# An antibody Fv against a phage recombination protein

The binder covers a largely helical surface that mixes charged and hydrophobic side chains, along with a loop near the target's N-terminus. The target is a recombination protein, or possibly one domain of it, from an unclassified Caudoviricetes phage.

Target: MKADDPRRYPTYDDATLKRVIDELNGRIVQLQKAKQRAKLPQMQSELHAMRMEYKRREGAAKRAKYNGQHTTNPNEAG

Starting Fv: VH: DVQLQESGPSLVKPSQTLSLTCSVTGDSITSGQWSWIRKFPGNRLEYMGFVSSSGKTYYNPSLKSRISITRDTSKNQYYLDLNSVTTEDTATYYCANLNLGYWGQGTLVTVSA VL: DIVLTQSPATLSVTPGNSVSLSCRASQSVSFFLHWYQQKSHESPRLLIKYDSTRESGIPSRFSGSGSGTDFTLSINSVETEDFGMYFCQQLYSAPYTFGGGTKLEIK

Backbone model:
């Protein structure tokens, strides 16, 4: 499976994705403190991909909320 | 804290639909992903699928057209329906939240004429 | 599907000794590998998540290591309550498959 396979990230809901991101970040900090660098490049790459996916979801949610707030045009109702 | 409890019939006849309920207490089923897993005789575990916090579903392709996972957020329950069962579907069925590490106690469902 | 192969199938140990349980994946699962303990007539108990992160309340004698395709659960100074089945599970790509298990039993 490639790192950007959509089945990996779309099957995590928003809450799960956020939690996994937070846990991976904490794990990376632990590895850095322990100077265990062999795993870091792969973990940092995965974390980056997950953060980008989470940002895409946040952007979509903001656009949906904005569109819902503007579904009624006062000028058209007049 | 979080508890999951499976319920449903322990005996189902071949060709019928196996229907199970997972009752969740201590957390809302809209706050995460909620899975069904089964364990066959001989200790083989099979991941069946989930319902997400938004109500979207994933089904293992091995169960494809036979499986349905639904939920009722007002009862804080989610459900498994497995259609057209055979004796090979005899297993202990678990509901679980994998990220929280919580599993129900499991319910043995026997498929027998 | 990603196949997880656990070995050995059965591991006999005298309490106080240390053991290692193997889980090998048919393709890379990165670090998305969990370990569970399951005793007779109980549900699985999550021990280790994401390769090496010990779940809250799990004794420090349990540790996980590995990456990619080759993973190890280590138990230092096995205690009598540790006997039972151990499963690995990958959460890299759905379906989130399990290994066949290792039975840890008293020697």
């Amino acid at each position: 499976m490639k790192a950007d396979d959509p089945r990996r990230y779309p099957t995590y809901d928003d809450a799960t994705l956020k939690r996994v991101i937070d846990e991976l970040n904490g794990r990376i900090v632990q590895l850095q403190k322990a100077k265990q660098r062999a795993k870091l490049p792969q973990m940092q790459s995965e974390l980056h991909a997950m953060r980008m996916e989470y940002k895409r979801r946040e952007g979509a949610a903001k656009r949906a909320k904005y569109n819902g707030q503007h579904t009624t045009n006062p000028n058209e109702a007049g | 804290d979080v508890q999951l409890q499976e319920s449903g019939p322990s005996l189902v006849k071949p060709s019928q639909t196996l229907s199970l309920t997972c009752s969740v207490t201590g957390d809302s089923i809209t706050s995460g992903q909620w899975s069904w897993i089964r364990k066959f005789p001989g200790n083989r575990l099979e991941y069946m699928g989930f319902v997400s916090s938004s109500g979207k579903t994933y089904y293992n392709p091995s169960l494809k057209s036979r499986i349905s996972i639904t939920r009722d957020t007002s009862k804080n329950q989610y459900y498994l329906d497995l259609n057209s069962v055979t004796t090979e579907d005899t297993a202990t069925y678990y509901c679980a939240n994998l990220n929280l590490g919580y599993w129900g106690q499991g319910t043995l469902v026997t498929v027998s004429a | 599907d990603i196949v997880l192969t656990q070995s050995p199938a059965t591991l006999s140990v005298t309490p106080g000794n240390s053991v290692s349980l193997s889980c090998r994946a048919s393709q890379s699962v990165s670090f998305f590998l969990h370990w569970y303990q399951q005793k007779s007539h109980e549900s699985p108990r999550l021990l280790i998540k994401y390769d090496s992160t010990r779940e809250s309340g799990i004794p420090s004698r349990f540790s996980g290591s590995g990456s990619g395709t080759d993973f190890t659960l280590s138990i230092n100074s096995v205690e009598t309550e540790d006997f039972g089945m151990y499963f690995c599970q990958q959460l890299y790509s759905a379906p989130y498959t399990f290994g066949g298990g290792t039975k840890l039993e008293i020697k």

All structures and outcomes here are computed, not measured. Each chain is numbered sequentially, without an antibody numbering scheme. Each step mutates the incumbent, the best design so far, and is compared with it.

## Light S to N at position 30

Light S30, in CDR-L1, hydrogen-bonds to target Q42. What does an amide do here? Predicted affinity holds level. N30 keeps that bond and reaches target E46, but light Y92 loses its bond to target R8, perhaps offsetting the gain.

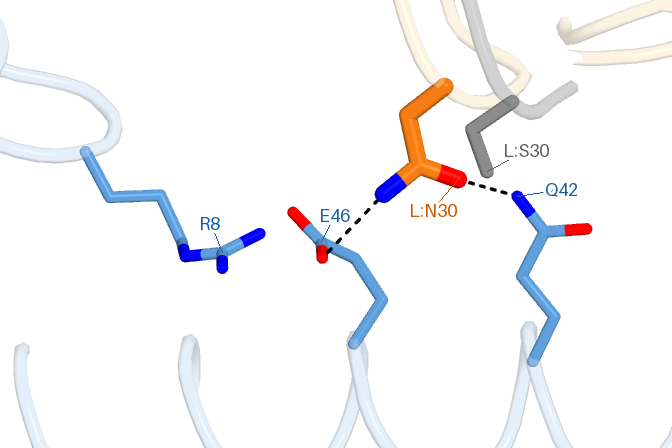
Light S to N at position 30 with target R8, Q42 and E46; close-ups show the old side chain gray, the new one orange and the target's residues blue. In every panel, a dashed line is a polar contact in that particular model; only those that persist from model to model count as bonds in the text.

## Heavy S to K at position 53

Heavy S53, in CDR-H2, rests against target D13, hydrogen-bonding through both side chain and backbone. How does lysine fare beside this acid? It ranks worse, and the model finds no reliable binding arrangement. Opposite charges alone apparently do not ensure a fit.

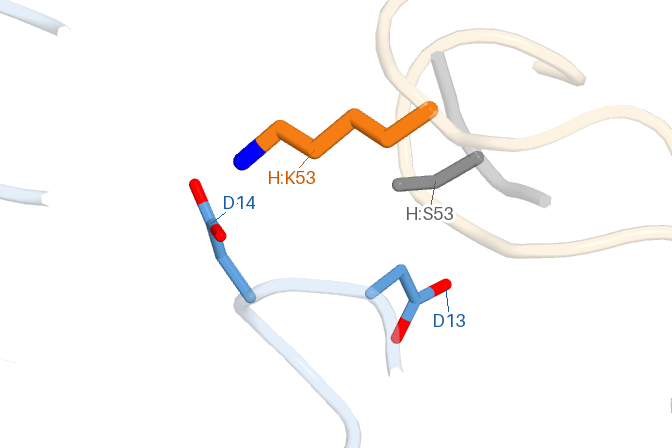
Heavy S to K at position 53, with target D13 and D14.

## Heavy Q to Y at position 33

Heavy Q33, in CDR-H1, hydrogen-bonds to the backbone of target T11 and D13 and lies against Y12 and D13. What happens with tyrosine? Predicted affinity falls, and the complex becomes uncertain. A bulky ring probably cannot reproduce the flexible amide's bonds.

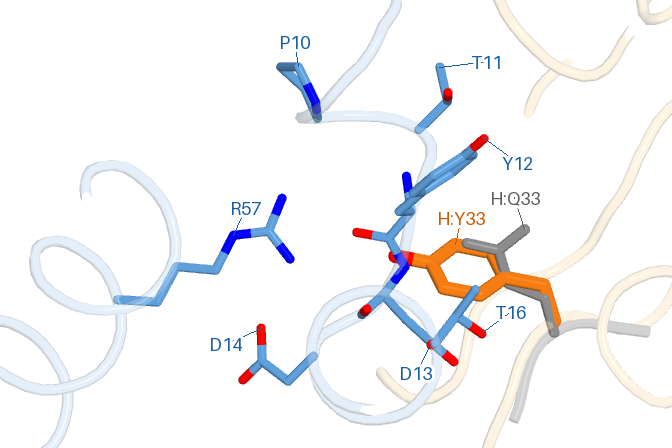
Heavy Q to Y at position 33, laid onto the incumbent's pose, with target T11, Y12, D13 and neighbors.

## Heavy S to E at position 53

What if heavy S53, bonded to target D13, becomes an acid itself? The ranking barely moves. E53 keeps the backbone bond and adds bonds to the backbone of target D14 and A15, which may balance repulsion from D13 and D14.

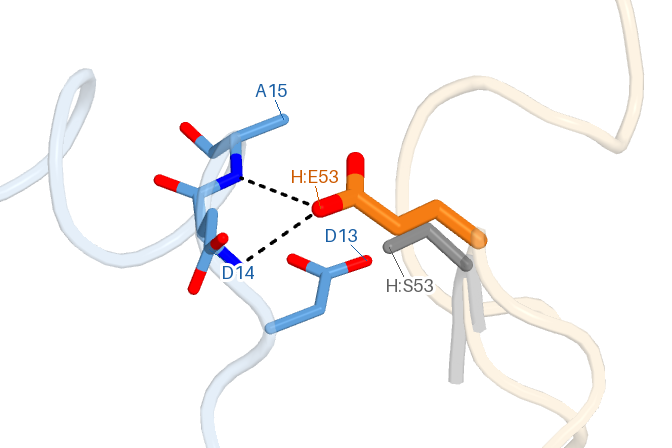
Heavy S to E at position 53, with target D13, D14 and A15.

## Heavy Q to H at position 33

How does histidine, a smaller polar ring, fare in place of heavy Q33 and its bonds to the target backbone? It is predicted to diminish binding, with no dependable pose. Both rings rank below glutamine, suggesting that the amide's reach and geometry matter.

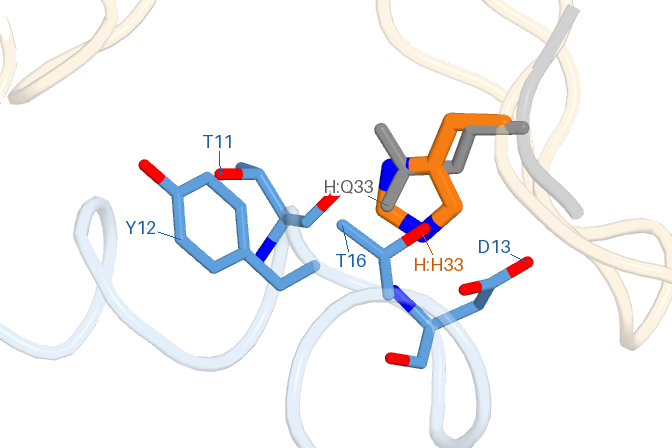
Heavy Q to H at position 33, laid onto the incumbent's pose, with target T11, Y12, D13 and T16.

## Heavy G to D at position 32

Heavy G32 only grazes target D13 and T16. What does a carboxylate change? Predicted affinity stays about the same. D32 forms a salt bridge with target R19, but neighboring heavy Q33 loses contact with target T11 and Y12, plausibly an even trade.

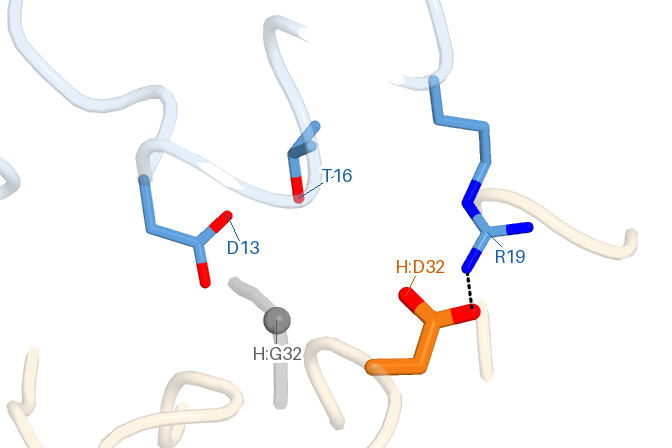
Heavy G to D at position 32, with target D13, T16 and R19.

## Light F to R at position 32

Light F32 nestles against target L24, E46 and M50. With an acid among those neighbors, how does arginine do? The mutation is expected to reduce affinity, and the binder's placement becomes doubtful. Leucine and methionine likely need a hydrophobic partner more than the acid needs a countercharge.

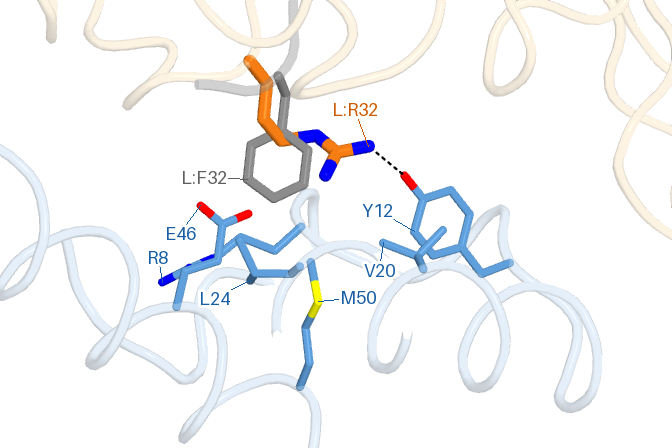
Light F to R at position 32, with target L24, E46, M50 and neighbors.

## Heavy S to V at position 53

Valine removes the hydroxyl that heavy S53 offers target D13. What follows? The design ranks alongside the incumbent. The backbone bond survives, as with glutamate, so the hydroxyl seems dispensable. The contacts leave lysine's poorer result unexplained.

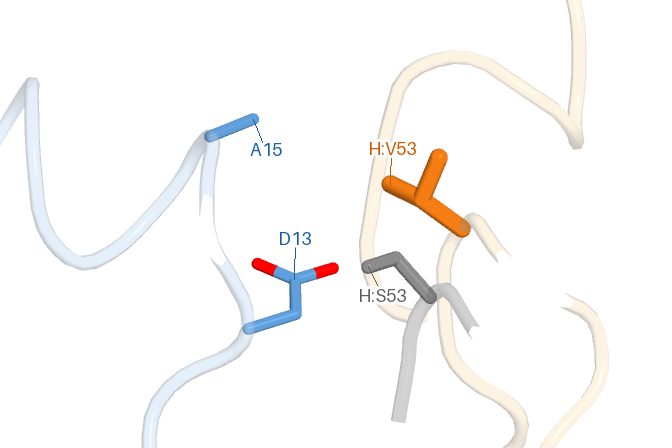
Heavy S to V at position 53, with target D13 and A15.

## Light S to Q at position 28

Light S28 has no lasting contact with the target. What comes of lengthening it? Predicted binding is essentially unchanged. Q28 merely brushes target Q42, probably too lightly to matter.

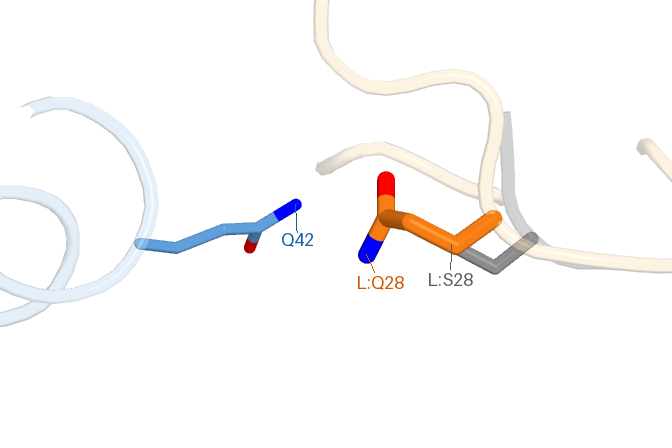
Light S to Q at position 28, with target Q42.

## Light S to E at position 52

Light S52, in CDR-L2, hydrogen-bonds to target R27. How does glutamate compare? The two rank about equally. E52 forms a salt bridge with target K39 instead, and since light D51 already pairs with that lysine, another acid may add little.

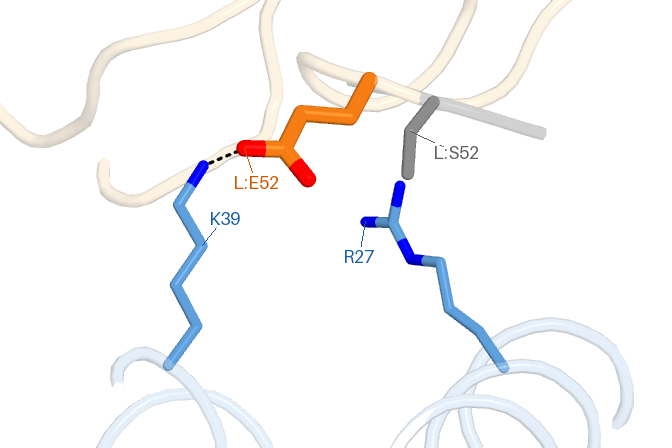
Light S to E at position 52, with target R27 and K39.

## Light S to D at position 93

The incumbent is still the starting design, where light S93, in CDR-L3, skims target R8. What does aspartate bring? Predicted affinity rises sharply, and this design becomes the incumbent.

D93 hydrogen-bonds to target T11, rather than pairing with the arginine. Light Y92 lets go of target R8, and light S30 gains a bond to target E46. The carboxylate, a strong hydrogen-bond acceptor, may anchor the target's loop better, though these contacts only partly explain so large a gain.

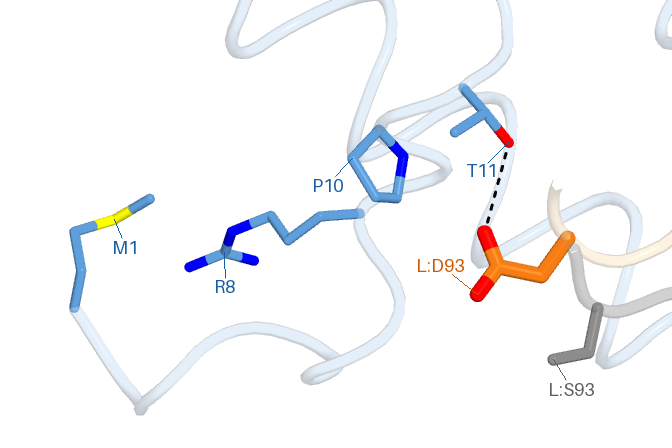
Light S to D at position 93, with target M1, R8, P10 and T11.

## Heavy D to Q at position 27

In the new incumbent, heavy D27 forms a salt bridge with target R19. What happens with a neutral amide? The design ranks far worse and has no trustworthy pose. Glutamine cannot complement the arginine's charge, which is the likely cost.

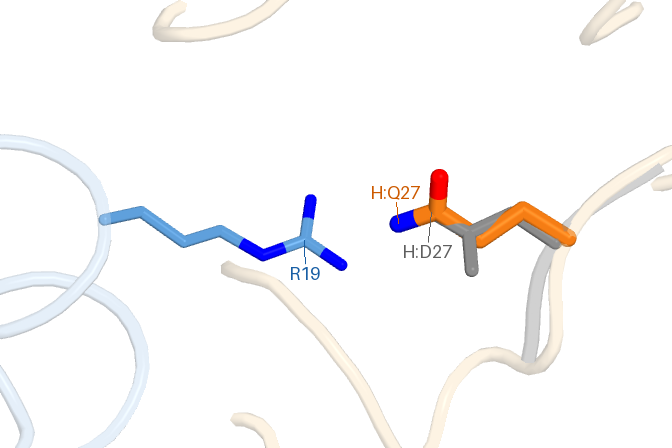
Heavy D to Q at position 27, laid onto the incumbent's pose, with target R19.

## Heavy N to L at position 99

Heavy N99, in CDR-H3, leans on target T16. How does a hydrophobic residue of similar size perform? Predicted affinity hardly shifts. L99 touches target V20 as well, and hydrogen bonds appear elsewhere, so added contacts need not improve a ranking.

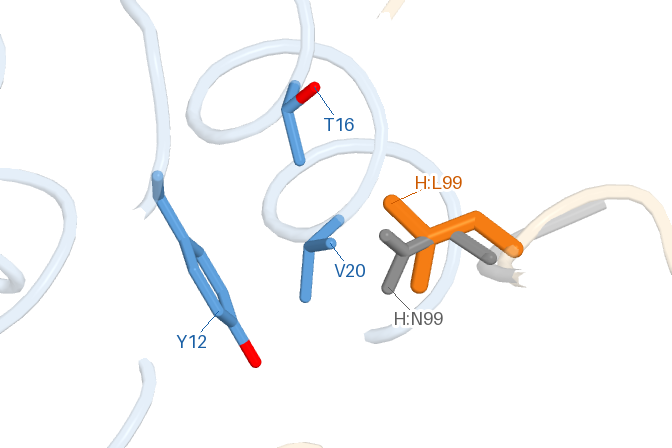
Heavy N to L at position 99, with target Y12, T16 and V20.

## Light T to F at position 53

Light T53, in CDR-L2, hydrogen-bonds to target R27. What comes of trading that bond for an aromatic ring? The mutation is predicted to boost binding, and it joins light D93 in the incumbent.

F53 lies across target R27, L31 and M43, and covering this hydrophobic patch is the likely benefit. Target R27 also loses its bond to light S52 but gains a salt bridge with light E55, while light Y50 bonds to target E23.

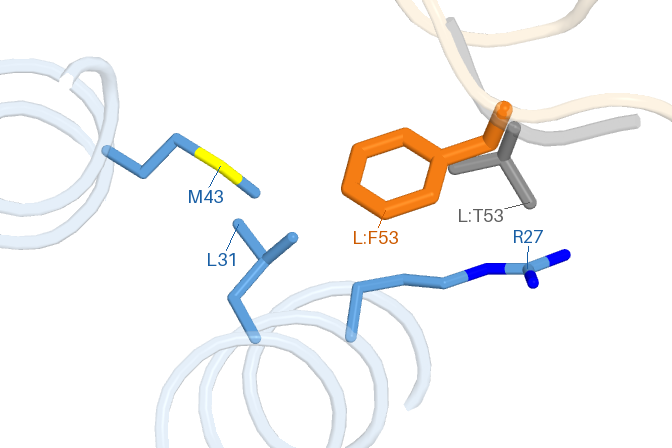
Light T to F at position 53, with target R27, L31 and M43.

## Light F to L at position 31

Light F31 contacts target L24, Q42, M43 and E46. How much does its ring matter? Leucine ranks about the same, so the incumbent stays. Light L31 still meets target L24 and M43, suggesting that the hydrophobic contacts are the useful ones.

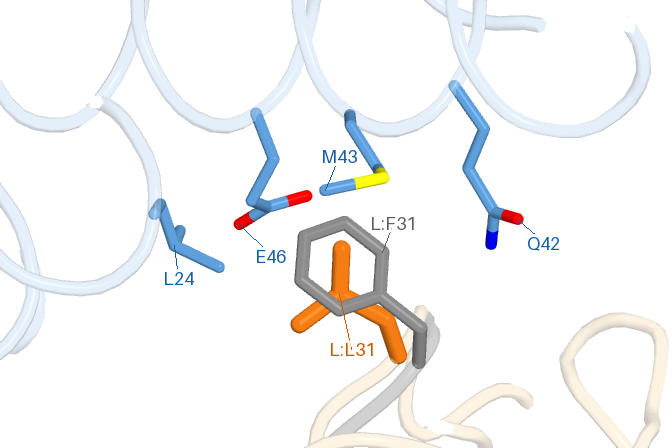
Light F to L at position 31, with target L24, Q42, M43 and E46.

## Light D to E at position 51

Light D51 forms a salt bridge with target K39. What does a longer acid do? Predicted affinity is steady, and the mutation is not kept. E51 makes the same bridge, the flexible lysine presumably accommodating either length.

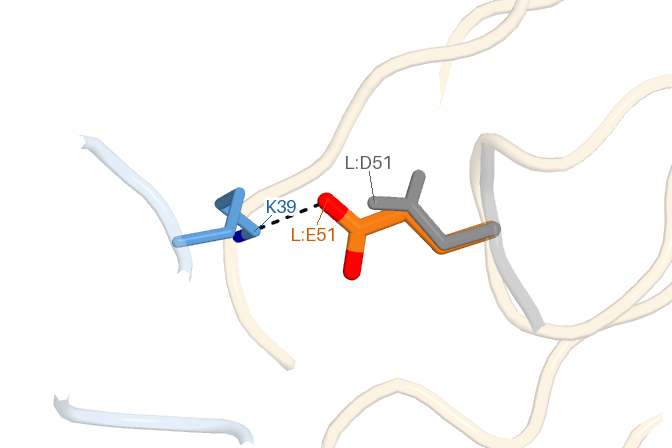
Light D to E at position 51, with target K39.

## What this target wants

The best design carries light S to D at position 93 and light T to F at position 53. It ranks far better than the start, with a confidently predicted interface.

Final Fv: VH: DVQLQESGPSLVKPSQTLSLTCSVTGDSITSGQWSWIRKFPGNRLEYMGFVSSSGKTYYNPSLKSRISITRDTSKNQYYLDLNSVTTEDTATYYCANLNLGYWGQGTLVTVSA VL: DIVLTQSPATLSVTPGNSVSLSCRASQSVSFFLHWYQQKSHESPRLLIKYDSFRESGIPSRFSGSGSGTDFTLSINSVETEDFGMYFCQQLYDAPYTFGGGTKLEIK

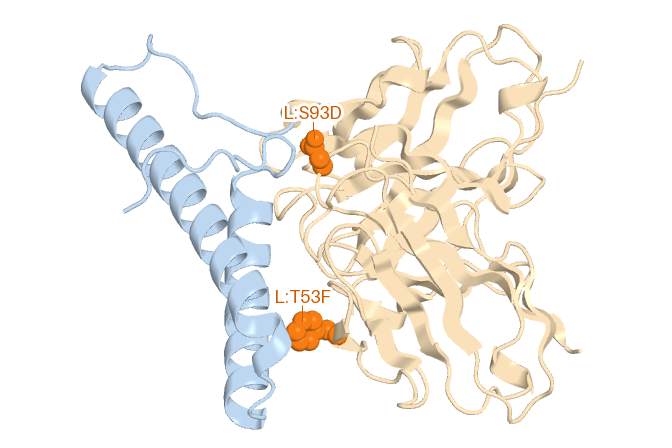
The whole final complex, target pale blue and binder pale orange, with side chains that differ from the start as orange spheres.

Along the target's T11–D13 loop, the predictions favor hydrogen bonding: aspartate at light 93 and glutamine at heavy 33, supported by light Y96 and the backbone of heavy 53. Over target L24, L31, M43 and M50, they favor hydrophobic side chains: phenylalanine at light 32 and 53, and phenylalanine or leucine at light 31. Either acid at light 51 suits target K39. Aspartate at heavy 27 is also favored, although its bridge to target R19 is not evident in the final model.

The predictions argue against tyrosine or histidine at heavy 33, lysine at heavy 53, arginine at light 32 and glutamine at heavy 27. They also caution against choosing by charge alone, since the added salt bridges from heavy 32 and light 52 bring no clear gain.